# Substitutions in a minibinder against mitochondrial ATP synthase subunit delta

Target, the mitochondrial ATP synthase F(1) complex subunit delta from Percomorphaceae: MMAARFLRRTVPLFRSVRSYAEAASGAPQMSFTFASPTQVFFKEASVKQVDVPTLTGAFGILPAHVPTLQVLRPGVVTVFSDDGSSTKYFVSSGSVTVNVDSSVQLLAEEAVPLDQLDVAAAKANLEKAQADLAGTTDEAARAEVQISIEANEAIVKALE

Starting design, a 64-residue minibinder: MDEEEKDDLEEIQEMFKEARKNYRRFYGKKGGGDLDPLDTRIAAEAVRQALKPSPREKRRRRRR

Predicted structure:
């Protein structure tokens, strides 16, 4: 395995993926799944790169990325297709998992194409949430309002 | 929605059940984080409340 080093012309592959060597002769591929509980945007699709917003920061997922599990925070997901085009989505929260076989699963509790969001509504919702916080004294209720503020701020920022 | 899309959604919903367990375990109160299922629901609702209405939904909202 490591004995091949960078001799890609004679690459020894994992037995279970030997047929993929022909398909990946130019570049590694990722098997990308992106869905919400009510809609599937991508299922096992070949994509070039995915940029995700996580609690630990925004980062790009490329083919052969190391295995990881990250929690999504409200923000923009950008999917870069093999043809050089990109598509942007807004996600609420959820998780992204990168598996050892280079499959990637981005599961968001709510996800929409970015162009379906109404910036005026998001700004109004943000202002309302900020006003609600000023009038809220219960600690649990304040925490819920803060989550709403953060999500609406992220929406407004994504649409600027 | 046809039967194949329903099967795909059912498969995805099982994946969500597992992901939510990991999410709570990793970032819930027991995992040292503050996130819980309510937090994920509130953020999702914020997105839904910022969606553009369809032309028919827009007119119905105005008439409410």
């Amino acid at each position: 395995m490591m004995a091949a080093r960078f001799l890609r012309r004679t690459v020894p592959l994992f037995r279970s993926v030997r047929s993929y060597a022909e398909a990946a002769s130019g570049a590694p591929q990722m098997s990308f799944t992106f869905a919400s509980p009510t809609q599937v945007f991508f299922k096992e699709a070949s994509v070039k790169q995915v940029d995700v917003p996580t609690l630990t920061g925004a980062f790009g997922i490329l083919p052969a990325h190391v295995p990881t599990l990250q929690v999504l925070r409200p923000g923009v997901v950008t999917v870069f297709s093999d043809d050089g085009s990109s598509t942007k989505y807004f996600v609420s929260s959820g998780s992204v998992t990168v598996n050892v076989d280079s499959s990637v699963q981005l599961l968001a509790e709510e996800a929409v194409p970015l162009d379906q969001l109404d910036v005026a509504a998001a700004k109004a919702n943000l202002e309302k949430a900020q006003a609600d916080l000023a009038g809220t004294t219960d600690e649990a209720a304040r925490a819920e309002v803060q989550i709403s503020i953060e999500a609406n701020e992220a929406i407004v920022k994504a649409l600027e | 929605m046809d039967e194949e899309e329903k099967d795909d959604l059912e498969e995805i919903q099982e994946m969500f059940k597992e992901a939510r367990k990991n999410y709570r375990r990793f970032y819930g109160k027991k995992g040292g984080g503050d996130l819980d299922p309510l937090d994920t629901r509130i953020a999702a609702e914020a997105v839904r409340q910022a969606l553009k209405p369809s032309p028919r939904e827009k007119r119905r909202r105005r008439r409410r």

The site spans two regions. Binder helix 1 lies across the target's strands and loops, around target Ala35, Pro37, Val40 and Leu107. Binder helix 2 sits between target Phe90, Ser92 and Glu110 and the helical surface around target Ile147, and the following binder loop runs along target Gln116 to Asp118. Below, target residues are marked as such, and all others belong to the binder.

All structures, and all judgements of whether a change helps, harms or maintains binding, are computed rather than measured.

## Design 1

Glu11Lys + Tyr27Phe + Leu38Val + Ala44Ile ranks about level with the starting design, which remains the running best. In helix 1, Lys11 gives up the salt bridge to target Lys43, while Ile44 in helix 2 extends its packing from target Glu109 to Glu110 as well. Phe27 and Val38 keep the old partners. The loss and gain may cancel, or neither may matter much.

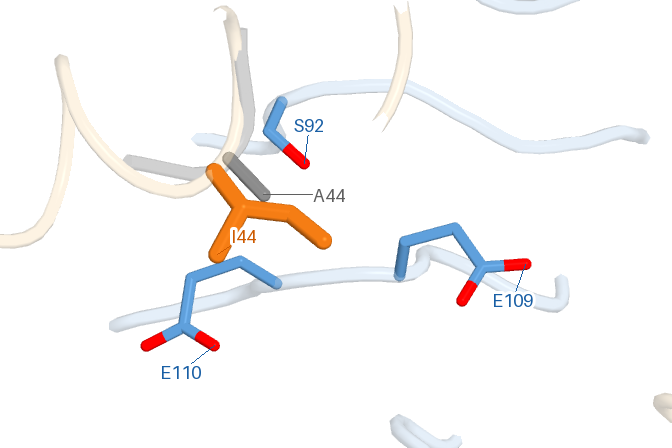
Ala44Ile beside target Ser92, Glu109 and Glu110, with the old side chain gray, the new one orange and target residues blue. Dashes in these pictures mark polar contacts in a single prediction; the description keeps to bonds found in a majority of the models.

## Design 2

Tyr23Val + Ala43Thr ranks better and becomes the running best. Ala43, in helix 2, touched only target Ser92. Threonine adds packing against target Pro74 and Ala151 and a hydrogen bond to target Ser93, so its methyl and hydroxyl groups plausibly suit this partly polar spot. Val23 still meets target Val71, and its share of the gain cannot be separated.

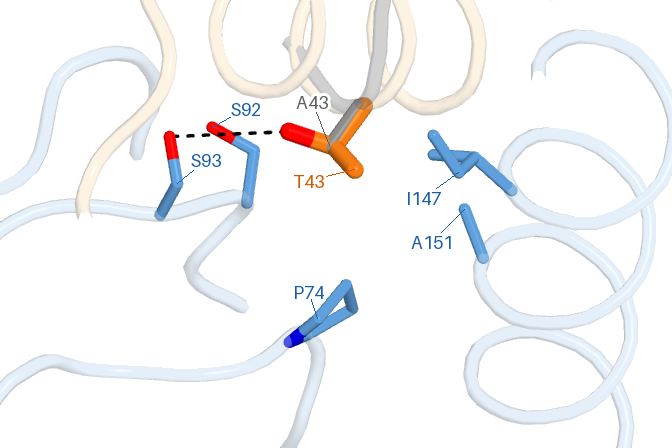
Ala43Thr among target Pro74, Ser92, Ser93 and Ala151.

## Design 3

Met15Asp + Ala19Met + Gln49Asp + Pro55Ala ranks better, and all four are carried forward. Where Ala19 only grazed the target, methionine reaches from helix 1 onto target Gly94, Ser95, Leu107 and Ala108. A flexible nonpolar chain probably fills the space over these mostly small residues. Ala55 also gains contact with target Gln116, Asp49 keeps the backbone hydrogen bond to target Asn125, and position 15 remains marginal.

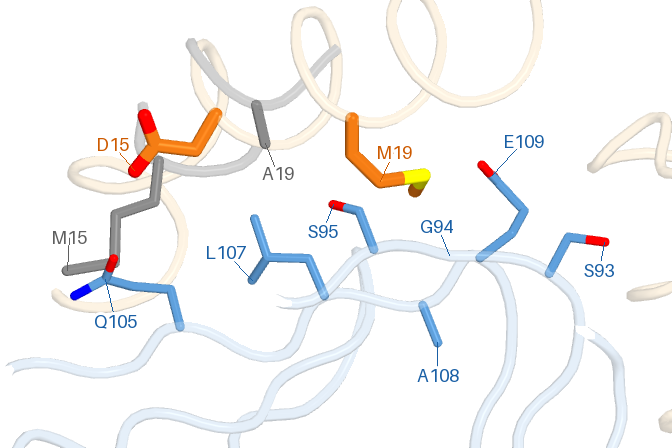
Ala19Met and Met15Asp near target Gly94, Ser95, Gln105, Leu107 and Ala108.

## Design 4

With Phe16Ser + Pro37Trp, the design ranks worse and is set aside. The Phe16 ring in helix 1 covered target Ala35, Ser36, Pro37 and Leu107, a largely nonpolar patch that serine hardly reaches. Uncovering it is the likely cost, though the new loop residue Trp37 also loses a faint contact with target Ile147.

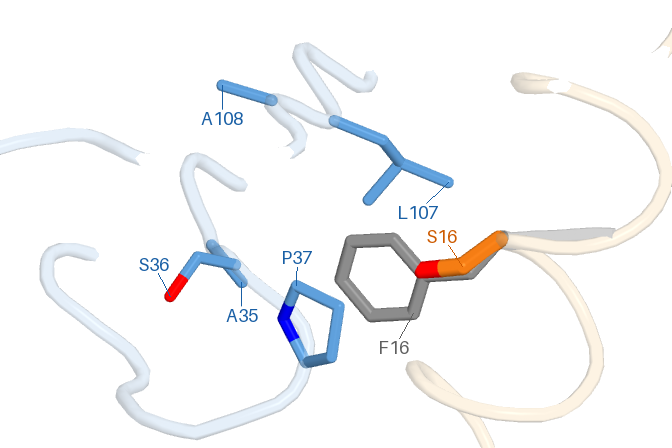
Phe16Ser facing target Ala35, Ser36, Pro37 and Leu107.

## Design 5

Gln13Arg + Asp39Val ranks better and is kept. At the start of helix 2, Asp39 only brushed target Ile147, whereas valine packs against it. Replacing a carboxylate with a nonpolar group beside an isoleucine is a reasonable source of the gain. Neighbouring Leu38 also picks up target Glu144, while Arg13 finds no lasting partner.

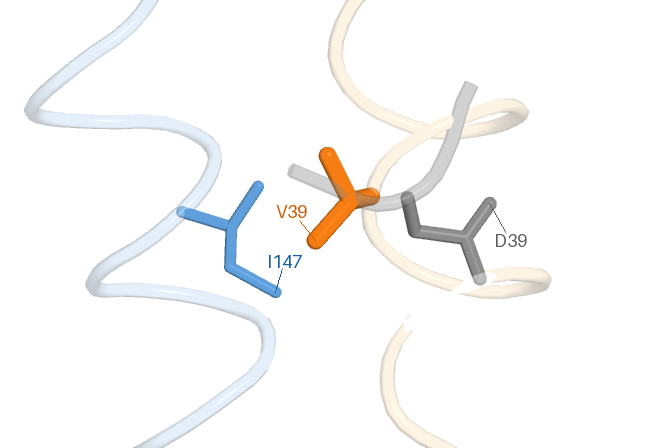
Asp39Val next to target Ile147.

## Design 6

Glu5Arg + Asp7Gln + Arg20Asn + Ala46Tyr ranks far worse. The binder cannot be placed reliably, so only the old contacts offer clues. Glu5 hydrogen-bonded to the backbone of target Val40, and Arg20 formed a salt bridge with target Glu109. Ala46 lay close to target Ala151, Asn152 and Ile155, where tyrosine may not fit.

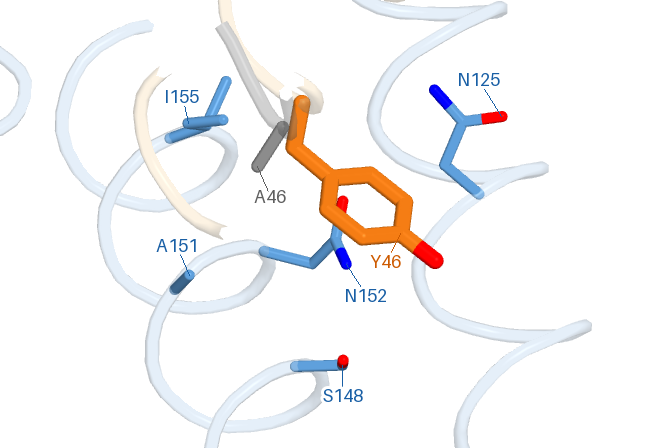
Ala46Tyr near target Ala151, Asn152 and Ile155.

## Design 7

The pair Glu4Lys + Phe16Lys ranks far worse than the running best. Position 4 has no stable contact before or after, but Lys16 abandons the whole patch that phenylalanine covered, and Met19 slips off target Gly94 and Ser95. Together with design 4, this suggests that position 16 needs a large nonpolar group.

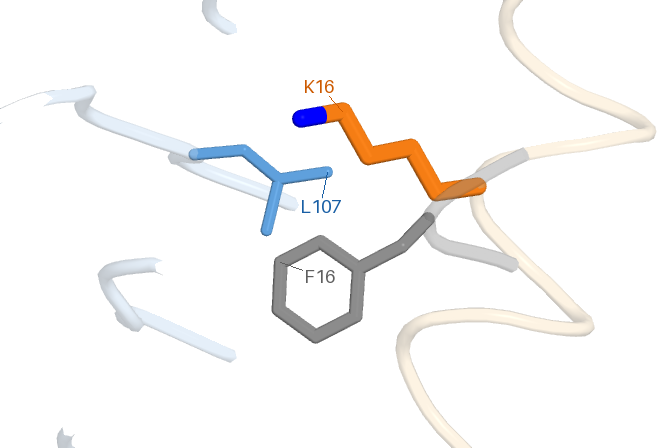
Phe16Lys near target Leu107, with the old binder laid onto the new pose.

## Design 8

Glu4Asp + Asp7Lys + Leu9Ser + Arg48Lys ranks far worse. Leu9 rested on target Pro37, Thr38 and Val40, and serine retains only a trace of that contact. Nearby, Glu5 loses target Val40 and Asp8 loses its salt bridge to target Lys43. Since Lys48 preserves the salt bridge to target Glu110, a loosened start of helix 1 seems the likelier cause.

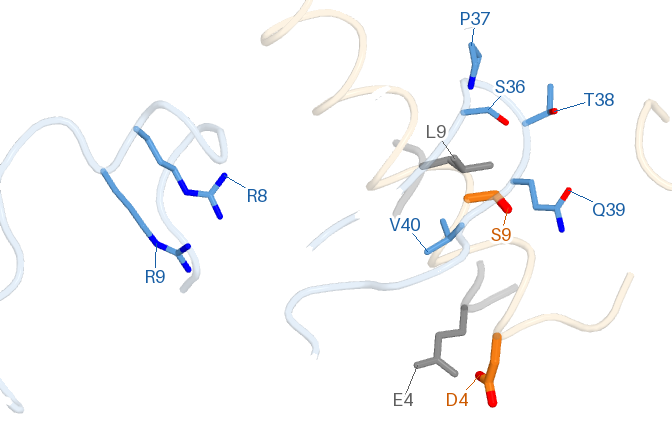
Leu9Ser and Glu4Asp with target Pro37, Thr38, Gln39 and Val40.

## Design 9

Gly28Ala + Thr40Leu + Ala50Gly + Lys52Thr ranks better and takes over as the running best. Leu40, in helix 2, adds packing against target Ser93, whose backbone now hydrogen-bonds with Thr43. Gly50 and Thr52 shed some contacts but retain the backbone-to-backbone hydrogen bonds with target Asp118 and Gln116, respectively. This stretch may therefore depend more on its main chain than on its side chains. Ala28 stays off the interface.

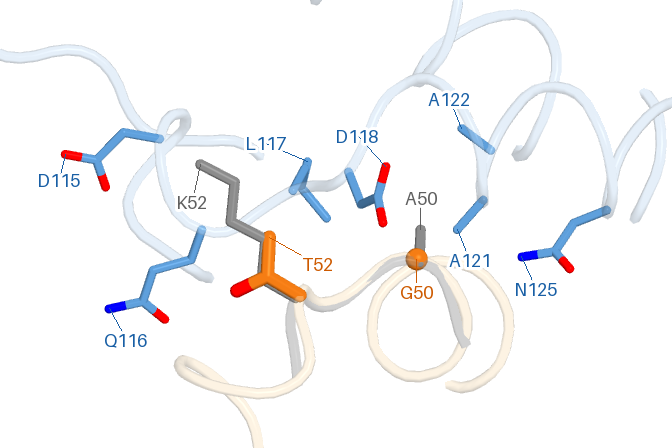
Ala50Gly and Lys52Thr along target Gln116, Leu117, Asp118 and Ala122.

## Design 10

Leu9Gln + Val47Tyr + Leu51Arg + Ala55Leu ranks far worse, and no trustworthy placement of the binder emerges. Val47 had nestled among target Phe90, Ser92, Glu110 and Val112, with Leu51 against target Val112 and Gln116. Tyrosine may crowd that space, while Gln9 and Arg51 put polar groups where leucines packed. Any of these could contribute.

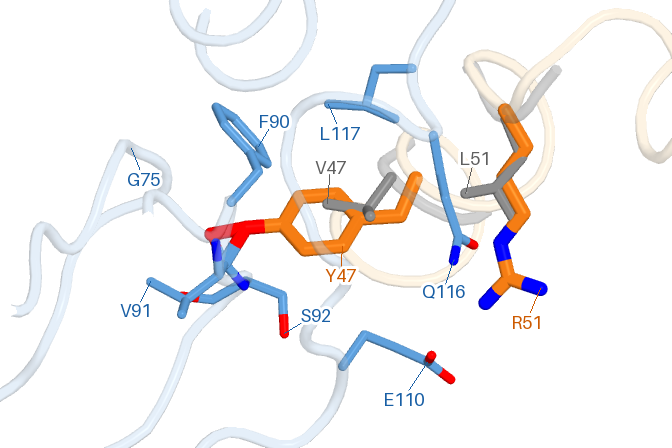
Val47Tyr and Leu51Arg near target Phe90, Ser92, Glu110 and Gln116.

## Design 11

Met19Lys + Leu38Tyr ranks worse. Lys19 keeps target Leu107 and reaches target Thr97, but leaves target Gly94, Ser95 and Ala108. Its charged tip is probably a poor match for the surface methionine covered. In the loop, Tyr38 meets target Glu144 just as leucine did.

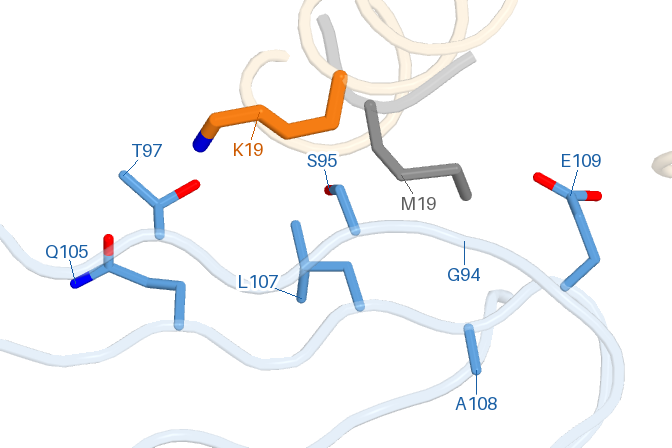
Met19Lys over target Gly94, Ser95, Thr97, Leu107 and Ala108.

## Design 12

With Met19Leu + Arg62His, the design ranks far worse. Leucine is nonpolar too, but shorter and branched, and it holds target Gly94 and Leu107 while missing target Ser95 and Ala108. In helix 3, His62 loses the contact arginine made with target Gln39. Shape at position 19 may matter, although the two losses cannot be disentangled.

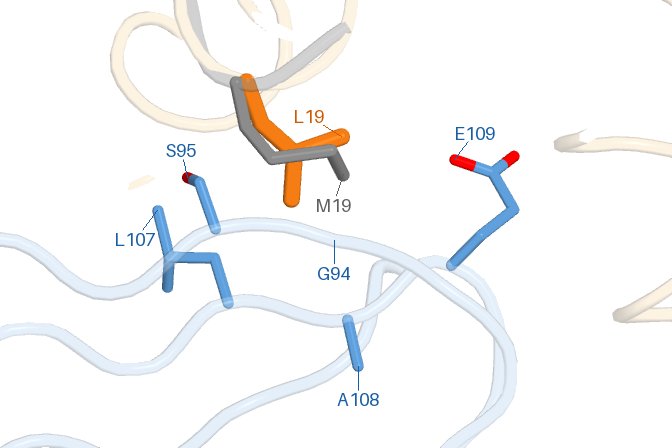
Met19Leu beside target Gly94, Ser95, Leu107 and Ala108.

## Design 13

Glu11Lys + Ile12Glu + Ile42Asp + Ala44Met ranks far worse, and the binder shifts on the target. Ile42 in helix 2 lay against target Glu144, Ile147 and Ser148. Aspartate keeps only the isoleucine contact and puts a negative charge near target Glu144, which likely repels it. Glu12 now touches target Lys43 and Met44 stays on target Glu109. Lys11 again loses its salt bridge, a loss tolerated in design 1.

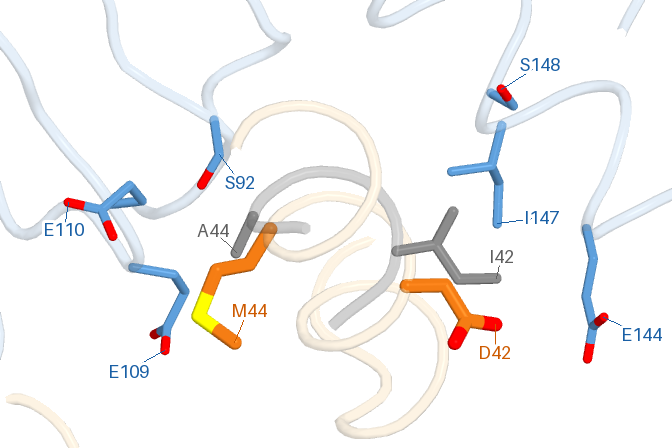
Ile42Asp and Ala44Met with target Glu109, Glu144, Ile147 and Ser148.

## Design 14

Ile12Leu + Phe26Glu + Leu38Pro + Ile42Val ranks better and is carried forward. Unlike aspartate, Val42 preserves isoleucine's contacts. Pro38 stays on target Glu144 and may stiffen the loop, where Leu35 moves onto target Glu139 and Ala140 and binder Pro37 gains target Ile147. In helix 1, Leu12 finds target Thr33, while Glu26 keeps target Val71 but loses target Leu55. No single substitution can take the credit.

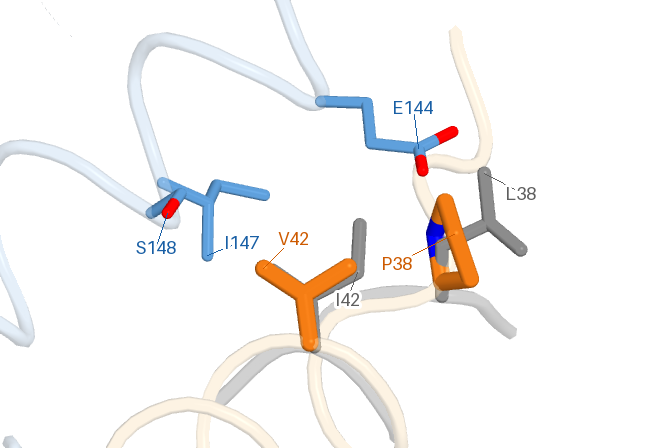
Ile42Val and Leu38Pro against target Glu144, Ile147 and Ser148.

## Design 15

Glu26Lys + Leu35Ile + Ala44Gln + Ala55Arg ranks worse. Ile35 loses target Ala140, and Thr43 and Arg62 each lose some packing. Yet Lys26 adds target Leu55, and Gln44 and Arg55 form hydrogen bonds to target Glu110 and Gln116, respectively. These mixed changes do not clearly explain the decline.

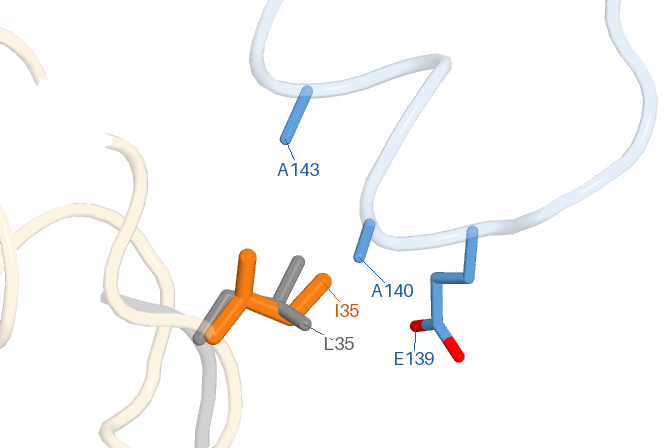
Leu35Ile near target Glu139, Ala140 and Ala143.

## Design 16

Leu9Phe + Leu35Phe ranks worse. Phe9 adds target Gln39 to leucine's contacts, but Glu5 loses its hold on target Val40. In the loop, Phe35 trades target Glu139 and Ala140 for target Ala143. The larger rings may disturb arrangements that suited leucine.

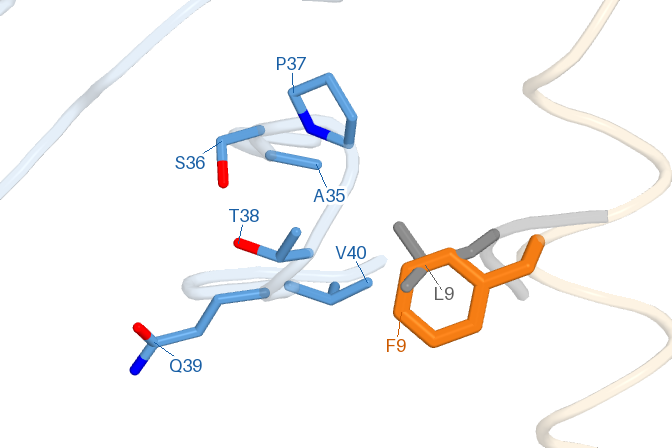
Leu9Phe beside target Pro37, Thr38, Gln39 and Val40.

## Design 17

The set Pro37Asn + Arg48Tyr + Leu51Asn + Thr52Arg ranks far worse. Tyr48 loses the salt bridge to target Glu110 and takes over the backbone pairing with target Gln116 from position 52, suggesting that this segment slips out of register. Asn51 leaves the target, and Arg52 only skims target Ala121. Asn37 exchanges packing on target Ile147 for a hydrogen bond to target Ser93.

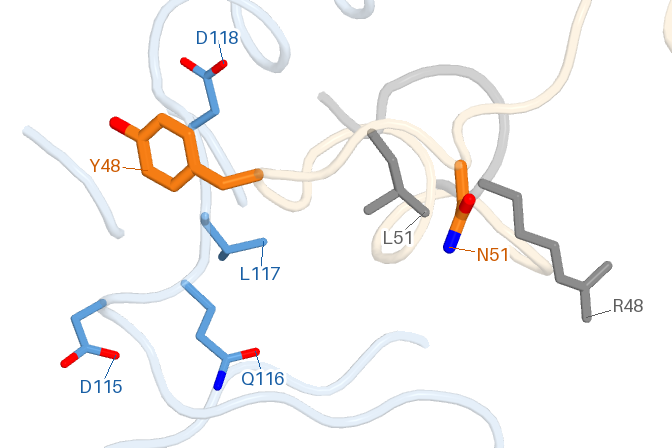
Arg48Tyr and Leu51Asn by target Gln116, Leu117 and Asp118, with the old binder laid onto the new pose.

## Design 18

Met19His + Val39His + Arg41Glu + Arg48Gly ranks far worse. Helix 2 loses the salt bridges from Arg41 to target Glu144 and from Arg48 to target Glu110, which probably spoils its match to this acidic surface. His19 hydrogen-bonds to target Ser95 but no longer covers target Gly94 or Ala108. His39 remains on target Ile147.

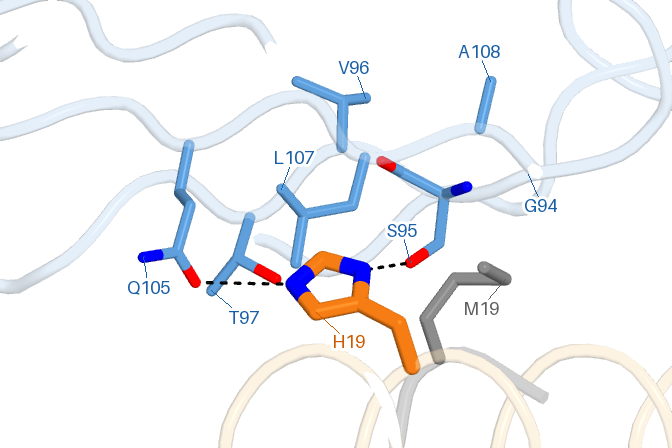
Met19His among target Gly94, Ser95, Leu107 and Ala108.

## Design 19

Leu9Met + Met19Ile + Leu35Phe + Ala55Pro ranks far worse. Ile19 misses target Ala108, as every replacement for methionine does, Met9 drops target Thr38, and Phe35 again moves to target Ala143. Pro55 loses target Gln116 and may distort helix 3, where Arg59 and Arg62 lose contacts with target Glu110 and Gln39. The losses plausibly add up.

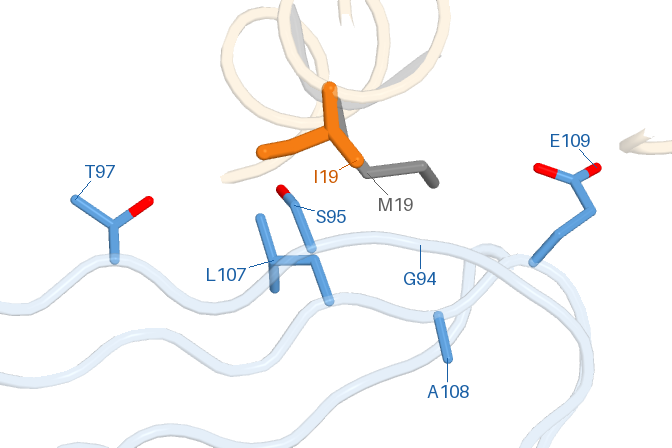
Met19Ile near target Gly94, Ser95, Leu107 and Ala108.

## The overall best

Design 14 is the overall best. It ranks far better than the start, has a confidently predicted interface, and combines the substitutions of designs 2, 3, 5, 9 and 14.

Final sequence: MDEEEKDDLEELREDFKEMRKNVRREYAKKGGGDLDPPVLRVTAEAVRDGLTPSAREKRRRRRR

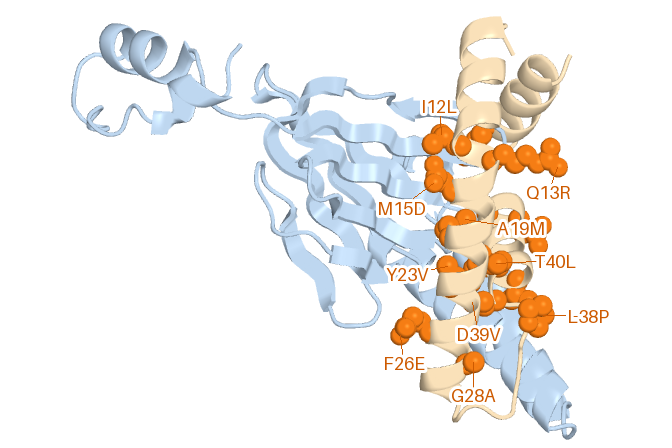
The whole final complex, with the target pale blue, the binder pale orange and side chains that differ from the start as orange spheres.

## What this target wants from a binder

Because substitutions came in groups, these preferences are inferences. On helix 1, the predictions favor nonpolar side chains of particular shapes: leucine at 9 against target Pro37 and Val40, phenylalanine at 16 over target Ala35 and Leu107, and methionine at 19 reaching from target Gly94 to Ala108.

On helix 2, they favor compact nonpolar residues at 39 and 42 against target Ile147, threonine at 43 to hydrogen-bond with target Ser93, and valine at 47 beside target Phe90. Positive charges at 41 and 48 complement target Glu144 and Glu110. Further along, the backbone at 50 and 52 pairs with target Asp118 and Gln116, with Leu51 packed between them.

The predictions disfavor polar replacements at 9, 16 and 51, even conservative swaps of Met19, and negative charge near target Glu144. Aromatic bulk at 9, 35, 46 or 47 also appears only in designs that rank worse.